# Tuning an antibody Fv against a type VII secretion target

Our target is a type VII secretion target protein from Saccharothrix, or possibly one domain of it.

Target sequence: MSINVNPGALRQAADDVDDAVASARENVVNSLEPSSTAASANPGWLSSGALAECRQAWSDHLVGVIERTAEAAEKLRESAKDYEDVERRVAEALDDLHWEAE

Starting Fv, numbered sequentially along each chain: VH: QVQLVQSGAEVKKPGSSVKVSCKASGGTFRDLVISWVRQAPGQGLEWMGGITIRYDHTNYAQKFQGRVTITADESTSTAYMELSSLRSEDTAVYYCARDKRTRYYYGGLYNLGLDIWGQGTTVTVSS VL: QSALTQPASVSASPGQSITISCTGTSSDGVLWGGVSWYQQHPGKAPKLLIFDVNKRASGVSHRFSGSKSGNTASLTISGLQAEDEADYYCSSTDVKGRPVFGTGTKVTVL

Computed backbone of the complex, before any changes:
Amino acid sequence: MSINVNPGALRQAADDVDDAVASARENVVNSLEPSSTAASANPGWLSSGALAECRQAWSDHLVGVIERTAEAAEKLRESAKDYEDVERRVAEALDDLHWEAE
Amino acid sequence: QVQLVQSGAEVKKPGSSVKVSCKASGGTFRDLVISWVRQAPGQGLEWMGGITIRYDHTNYAQKFQGRVTITADESTSTAYMELSSLRSEDTAVYYCARDKRTRYYYGGLYNLGLDIWGQGTTVTVSS
Amino acid sequence: QSALTQPASVSASPGQSITISCTGTSSDGVLWGGVSWYQQHPGKAPKLLIFDVNKRASGVSHRFSGSKSGNTASLTISGLQAEDEADYYCSSTDVKGRPVFGTGTKVTVL
């Protein structure tokens, strides 16, 4: 099997990464809501403050992972654009050549 | 300082299309992220879509998916928004605006806002 | 996409302080995303006031401040002046990073 990397495939991969990021972002939000509810329901617990701090630390970490993953989509788009630009420059150079068809 | 100057007002019939231009000056066009926002008379602001010019990547609001096309021409430093199948409800002022974000997908993490706006283009759709 | 809900109108006398709320759902990223605020006078393009929850745009008076708690962002205008009479919009992003505008608030200076 040979693997052909083309700009359209890179852009599709970037779109797929974006969809994964959107799902992860939504899941992070949904996962943190129960801990906020527990803290509010039990204000007198010593652990309620610790739960809020733990939630914040996990939120910050997960945001960082999401951001790095989203950056991968941008790198794929950057690569796609570079390939498209090369393809266009080659096409322009070939159009500029003069041939005598025999 | 980046400036955005839009094309003039347009009157269109239902079913036709409109293409509004947004010419940028005073910066590096390729580095811009341009959003299109509309406002119907007496109504609020509505984001339609945007383009990351460096990567030629567009993103559209679901409401406009299939009717809106956003493009950019680096040779003229001009972005365009084309809205097809116009209806009377599309009567609005259309704005282009620069997003302070240099990368679109960071929006949820770094909402830096739309800090430079074009003057607006009034599009009226009437029979 | 879920809308960001704002009160339709708020009014106060000159010199007073007002607060405009902007409430989204947890799914639109307001919980850990940034929020921006815009001022719009009649017939004019919107003007960015606040970005990234609480940072003032260049040239914006210190009378404008922003905050966020939970799923609600707030714009506070202290020392209300006649020129503050305008429409105000919050903005955040959805799960795909696309901008979403709030419903808008008309501020009337009595």

Every structure and outcome here is a model's prediction, and none has been tested experimentally.

## The VH loops facing target Arg77 and Lys81

Problem: What does VH Tyr55Thr/VL Gly29Phe do to the starting design? Tyr55, in CDR-H2, makes a backbone hydrogen bond with target Arg11 and lies against target Glu74, Arg77 and Glu78. Gly29, in CDR-L1, has no stable contact.

Solution: The mutant is predicted to improve binding and becomes the baseline. Thr55 keeps those contacts except Glu74, while Phe29 makes no lasting ones. The pose shifts: VH Arg30 pairs with target Asp82, VH Ile53 and Arg54 reach target Lys81 and Glu78, and VH His57 loses a hydrogen bond to target Arg77. The smaller threonine may let the loop settle differently, but neither substitution is tested alone.

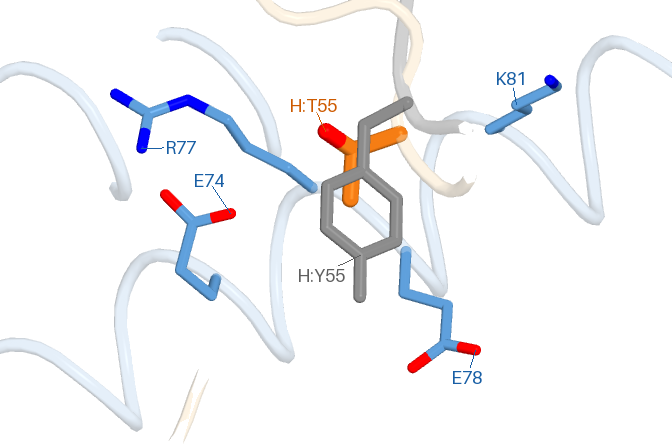
VH Tyr55Thr near target Glu74, Arg77, Glu78 and Lys81, with the old side chain gray, the new one orange and target residues blue. Throughout, dashed lines are the polar contacts of just the one model drawn; a bond that most other predictions lack is treated as absent in the text.

Problem: How does CDR-H2 respond to VH Asp56Glu/His57Met? Asp56 forms a salt bridge with target Lys81, and His57 rests on target Arg77.

Solution: It ranks far worse and is discarded. The model cannot place the antibody reliably, so there are no new contacts to read. Glutamate preserves the charge, whereas methionine removes a polar ring, making His57Met the likelier, though unproven, cause.

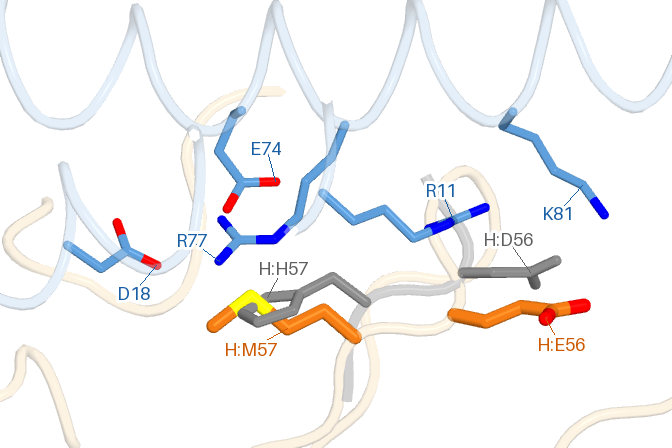
VH Asp56Glu/His57Met with target Arg11, Asp18, Glu74, Arg77 and Lys81.

Problem: What happens with VH Arg30Tyr/Tyr110Ile? Arg30, in CDR-H1, pairs with target Asp82 but also sits near the positive target Lys81. Tyr110, in CDR-H3, leans on target Glu67.

Solution: The pair is predicted to be neutral, and the baseline stays. Tyr30 only grazes Lys81 and Asp82, and Ile110 has no stable contact. VH Tyr104 now meets target Gly64 and Glu67, and the His57 hydrogen bond returns. Losing an attraction and a repulsion together may roughly cancel.

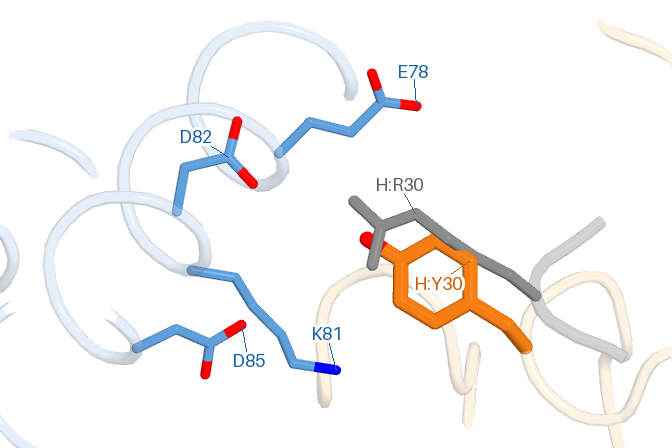
VH Arg30Tyr beside target Glu78, Lys81, Asp82 and Asp85.

Problem: How does VH Arg54Lys/Asp56Leu compare? These CDR-H2 residues form salt bridges with target Glu78 and Lys81, respectively.

Solution: This mutant is inferior by the score and is dropped. Lys54 still touches Glu78 without the salt bridge, and Leu56 loses steady contact. VH Ile53 gives up its backbone hydrogen bond with Lys81, although the His57 bond reappears. Losing both charge pairs on such a polar surface plausibly explains the decline.

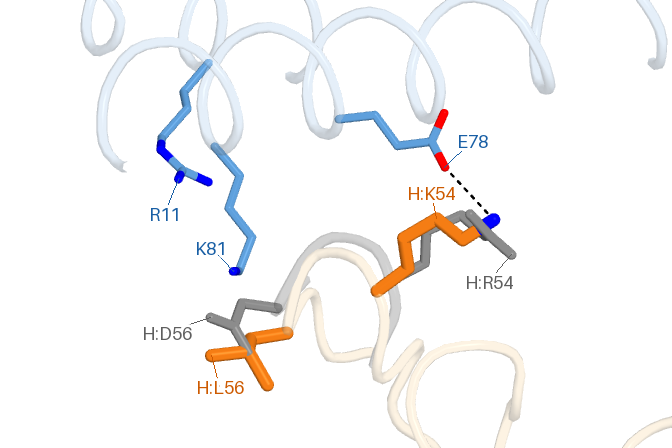
VH Arg54Lys/Asp56Leu with target Arg11, Glu78 and Lys81.

## CDR-H3 and the surrounding loops

Problem: What about VH Asp56Glu/Leu109Arg? Asp56 pairs with target Lys81, while Leu109, in CDR-H3, sits against target Arg25 and Glu67.

Solution: The combination is predicted to be tolerated, without displacing the baseline. Glu56 keeps the salt bridge, Arg109 finds one with target Asp60, and the His57 bond returns. Offsetting this, VH Arg30 lets go of target Asp82, and VH Ile53 and framework Glu74 lose their bonds to Lys81. Since glutamate can fit at 56, suspicion about the earlier pair falls further on His57Met.

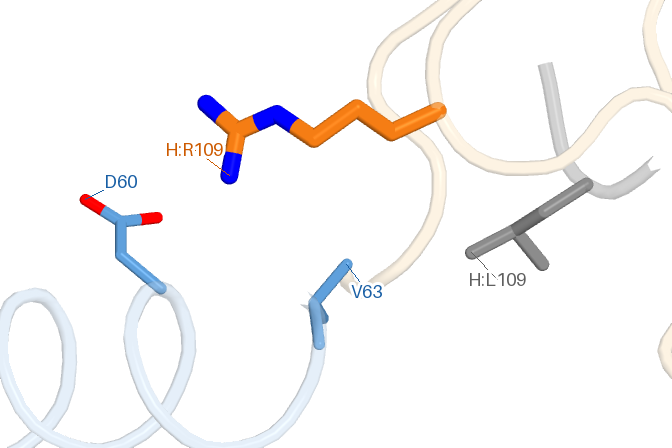
VH Leu109Arg near target Asp60 and Val63, with the old binder overlaid on the new pose.

Problem: What is the effect of VH Tyr105Ser? This CDR-H3 tyrosine touches target Ala70, Glu71 and Glu74 in the starting design, but has no stable contact in the baseline.

Solution: The ranking is essentially unchanged, so the baseline stands. Ser105 also has no steady partner, suggesting that the ring contributes little in this pose.

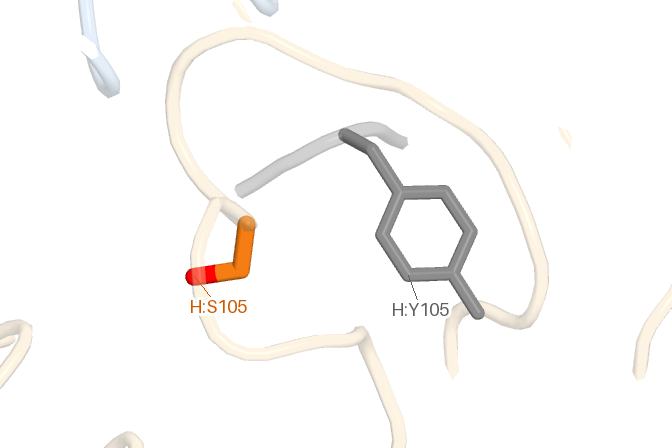
VH Tyr105Ser, with the old binder overlaid on the new pose and no target residue near enough to draw.

Problem: Where does VH Ile53Leu/Leu109Thr land? Ile53, in CDR-H2, has a backbone hydrogen bond with target Lys81, and Leu109 contacts target Arg25 and Glu67.

Solution: It ranks level with the baseline and is not kept. Leu53 retains the hydrogen bond, as is reasonable for a backbone interaction. Thr109 loses steady contact, and VH Glu74 loses its salt bridge with Lys81. Neither contact appears essential.

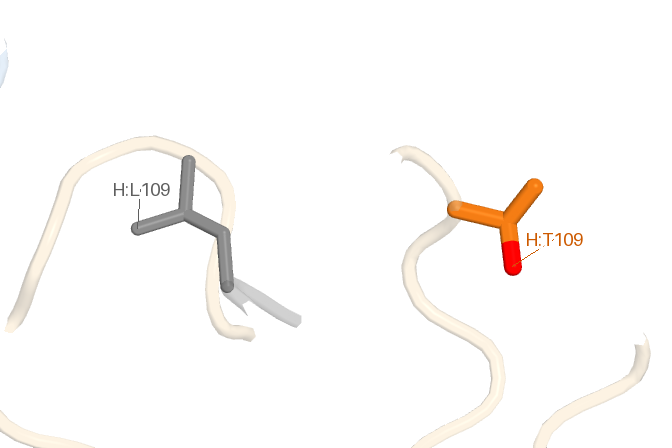
VH Leu109Thr, with the old binder overlaid on the new pose and no target residue within drawing range.

Problem: What does VH Tyr110Pro do? The tyrosine lies against target Glu67.

Solution: Proline is predicted to be neutral, and the baseline remains. Like isoleucine before it, Pro110 makes no lasting contact, so the ring's packing seems dispensable.

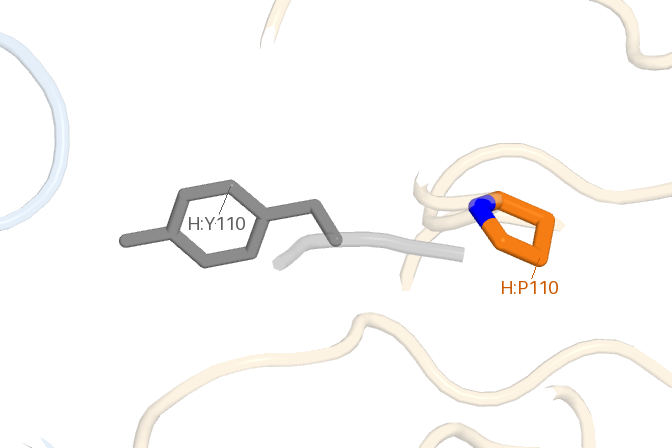
VH Tyr110Pro, with the old binder overlaid on the new pose and no target residue close enough to show.

Problem: And VH Leu109Pro, one position earlier? Leucine here touches target Arg25 and Glu67.

Solution: This too ranks about the same and is set aside. Pro109 keeps only the Glu67 contact. With arginine, threonine and proline all accepted, the position appears to demand no particular chemistry.

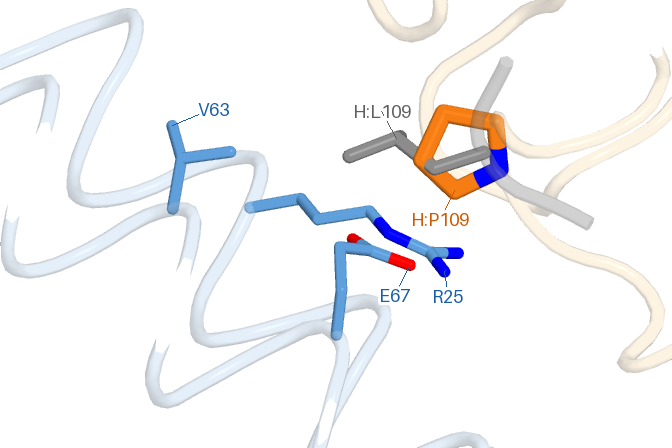
VH Leu109Pro with target Arg25, Val63 and Glu67.

Problem: How does VH Tyr105Ile/VL Leu31Phe fare? Tyr105 has no steady partner, and Leu31, in CDR-L1, just brushes target Val29.

Solution: No real change in binding is predicted, and the baseline holds. Neither new side chain makes stable contact, though VH His57 regains its bond to target Arg77. Both positions probably lie too far out for these hydrophobic swaps to matter.

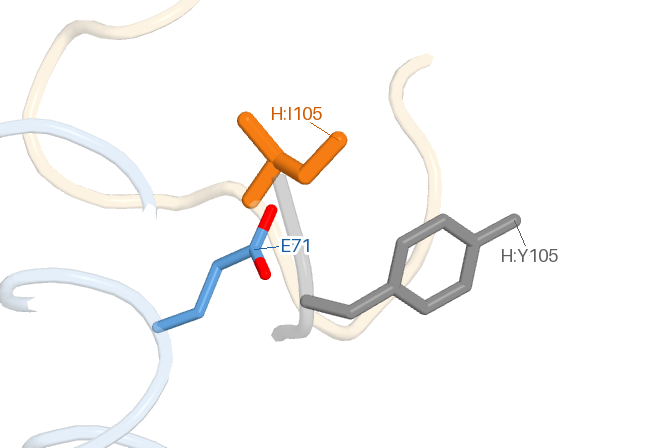
VH Tyr105Ile near target Glu71, with the old binder overlaid on the new pose.

## CDR-H2, CDR-L3 and their neighbors

Problem: What follows from VH Thr58Ala? This CDR-H2 threonine has no stable contact with the target.

Solution: The substitution is predicted to be advantageous and joins the baseline. Ala58 makes no steady contact either. VH His57 recovers its hydrogen bond to target Arg77, while VH Ile53 and Asp56 lose their hydrogen bond and salt bridge with target Lys81. The effect may come through loop shape, but contacts do not explain it, since the His57 bond also returns in mutants that rank no better.

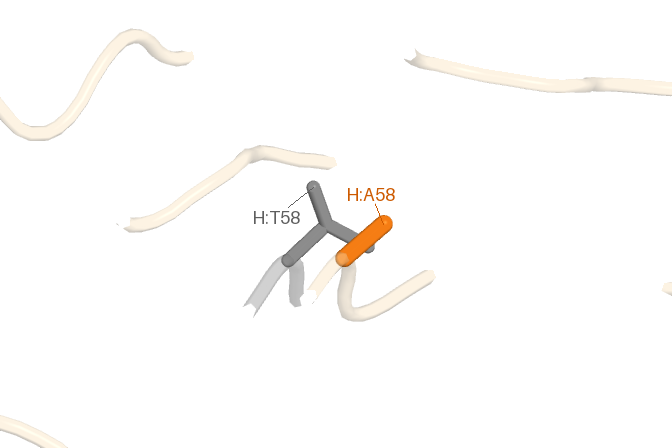
VH Thr58Ala, with no target residue close enough to draw.

Problem: What comes of VH Asp56Val/VL Val95Thr? Asp56 now rests on target Lys81, near the like-charged target Glu84. Val95, in CDR-L3, packs against target Arg25 and Glu26 and has a backbone hydrogen bond with Arg25.

Solution: The pair is predicted to be severely damaging and is rejected. No trustworthy pose emerges. Removing the acid beside Lys81 or adding a hydroxyl at a packed position could each be responsible.

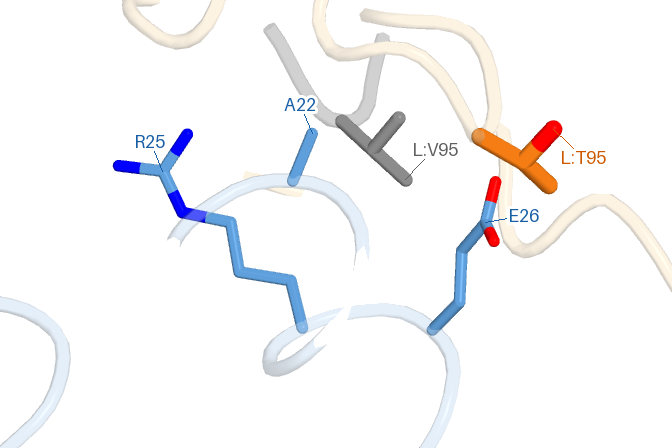
VL Val95Thr with target Ala22, Arg25 and Glu26, the mutant overlaid on the earlier design's pose.

Problem: What does VL Val95Arg do on its own? Valine sits against target Arg25 and Glu26, with its backbone hydrogen bond to the former.

Solution: Arginine is predicted to impair binding greatly, so valine stays. Arg95 gains a salt bridge with Glu26 and a hydrogen bond to target Asn30, while VH Tyr104 and Leu109 reach target Glu74 and Ile66. However, the original packing and backbone bond vanish. A compact hydrophobic side chain probably seats this loop in a way the new polar contacts cannot replace.

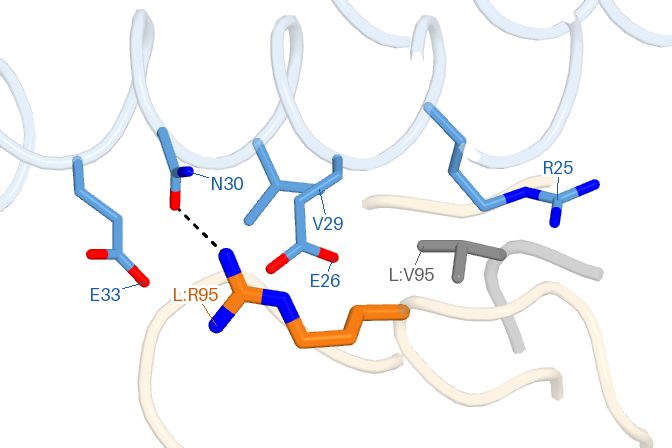
VL Val95Arg with target Arg25, Glu26, Val29, Asn30 and Glu33, the old binder overlaid on the new pose.

Problem: How does VH Tyr105Asn/VL Gly97Pro rank? Tyr105 now skims target Glu71 and Glu74, and Gly97, in CDR-L3, skims target Arg25.

Solution: It ties with the baseline and is not adopted. Asn105 lightly touches target Glu67, and Pro97 remains marginal to Arg25. VH Arg54 loses its salt bridge with target Glu78, and VH Leu109 leaves Arg25. Trading one faint contact for another apparently matters little.

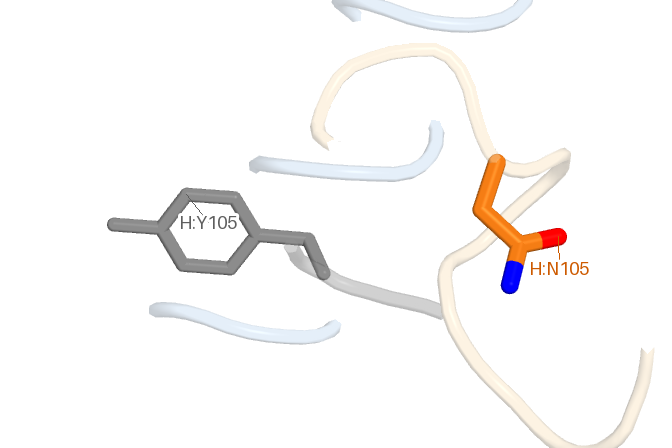
VH Tyr105Asn, with the old binder overlaid on the new pose and no target residue near enough to show.

Problem: What is the result of VH Ile53Thr/Asp56His? Ile53 makes only glancing contact with target Lys81, while Asp56 rests against it, near target Glu84.

Solution: The mutant is far inferior by the score and is abandoned. Neither new residue holds a contact. VH Thr55 loses its bond with target Arg11, VH Glu74 its salt bridge with Lys81, and VH Arg30 moves away from Lys81. Every mutant lacking an acid at 56 ranks worse, which suggests that it helps position CDR-H2, though each carries a second substitution.

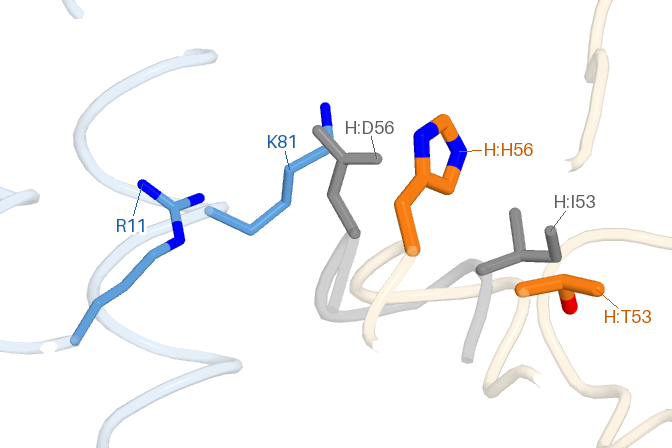
VH Ile53Thr/Asp56His with target Arg11 and Lys81.

Problem: What happens with VH Thr55Gln/VL Gly97Asp? Thr55 has the backbone bond with target Arg11 and contacts target Arg77 and Glu78. Gly97 scarcely reaches target Arg25.

Solution: The pair is predicted to be beneficial and becomes the baseline. Gln55 keeps Arg11 and Arg77 and trades Glu78 for target Glu74. Asp97 forms a salt bridge with Arg25, which VH Leu109 no longer touches. VH Arg103 gains a salt bridge with target Glu67, though it also nears the positive Arg25. The new charge pairs are a plausible reason, but the two substitutions' shares cannot be separated.

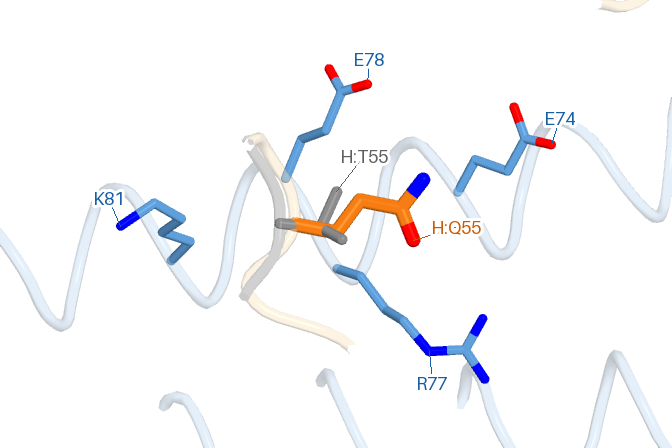
VH Thr55Gln with target Glu74, Arg77, Glu78 and Lys81.

Problem: How does VH Arg30Lys/Gly107Ser compare? Arg30 now bridges target Asp82 and Asp85, close to target Lys81. Gly107, in CDR-H3, grazes target Val63.

Solution: The ranking hardly moves, and the baseline is retained. Lys30 pairs only with Asp85 and avoids Lys81, while Ser107 has no steady contact. As with tyrosine at 30, less repulsion may offset less attraction.

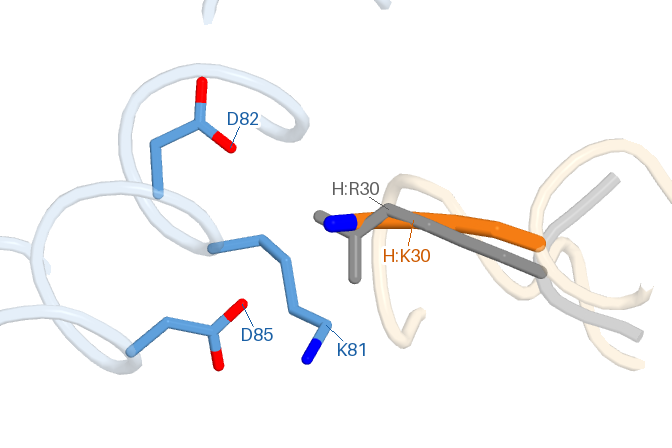
VH Arg30Lys with target Lys81, Asp82 and Asp85.

## What this target wants

The best design carries VH Tyr55Gln/Thr58Ala and VL Gly29Phe/Gly97Asp. It ranks far better than the start, and its predicted interface is moderately confident.

Final Fv: VH: QVQLVQSGAEVKKPGSSVKVSCKASGGTFRDLVISWVRQAPGQGLEWMGGITIRQDHANYAQKFQGRVTITADESTSTAYMELSSLRSEDTAVYYCARDKRTRYYYGGLYNLGLDIWGQGTTVTVSS VL: QSALTQPASVSASPGQSITISCTGTSSDFVLWGGVSWYQQHPGKAPKLLIFDVNKRASGVSHRFSGSKSGNTASLTISGLQAEDEADYYCSSTDVKDRPVFGTGTKVTVL

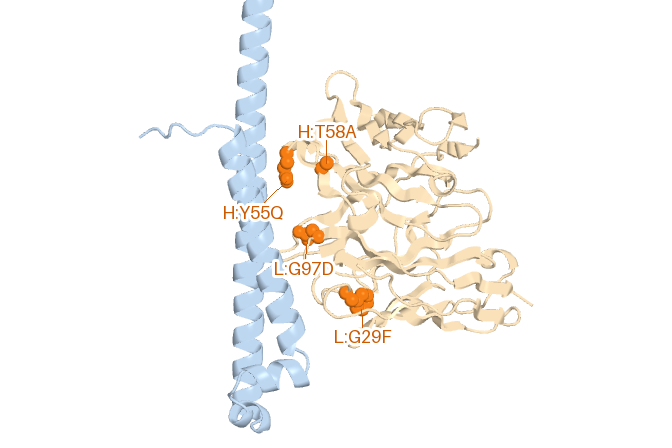
The whole final complex, with the target pale blue, the binder pale orange and side chains that differ from the start as orange spheres.

The predictions favor two grips on a largely helical, highly charged surface. In one, CDR-H2 meets target Arg11, Glu74, Arg77, Glu78 and Lys81. The favored loop has arginine at VH 54, a polar glutamine at 55 with the backbone bond to Arg11, an acid at 56, histidine at 57 and a small alanine at 58. Much of that evidence comes from paired substitutions.

In the other, VL gathers around target Arg25. The predictions favor compact, hydrophobic valine at VL 95 and, more tentatively, aspartate at 97. VL Trp32 packs against target Arg25, Val28, Val29, Val63 and Glu67, and VH Arg103 pairs with target Glu67 and Glu74, though neither is ever varied.

VH 30, 105, 109 and 110 accept varied side chains without predicted gain. The changes to avoid are removing the acid at VH 56, probably methionine at VH 57, and arginine at VL 95, where a new salt bridge does not appear to repay the lost fit.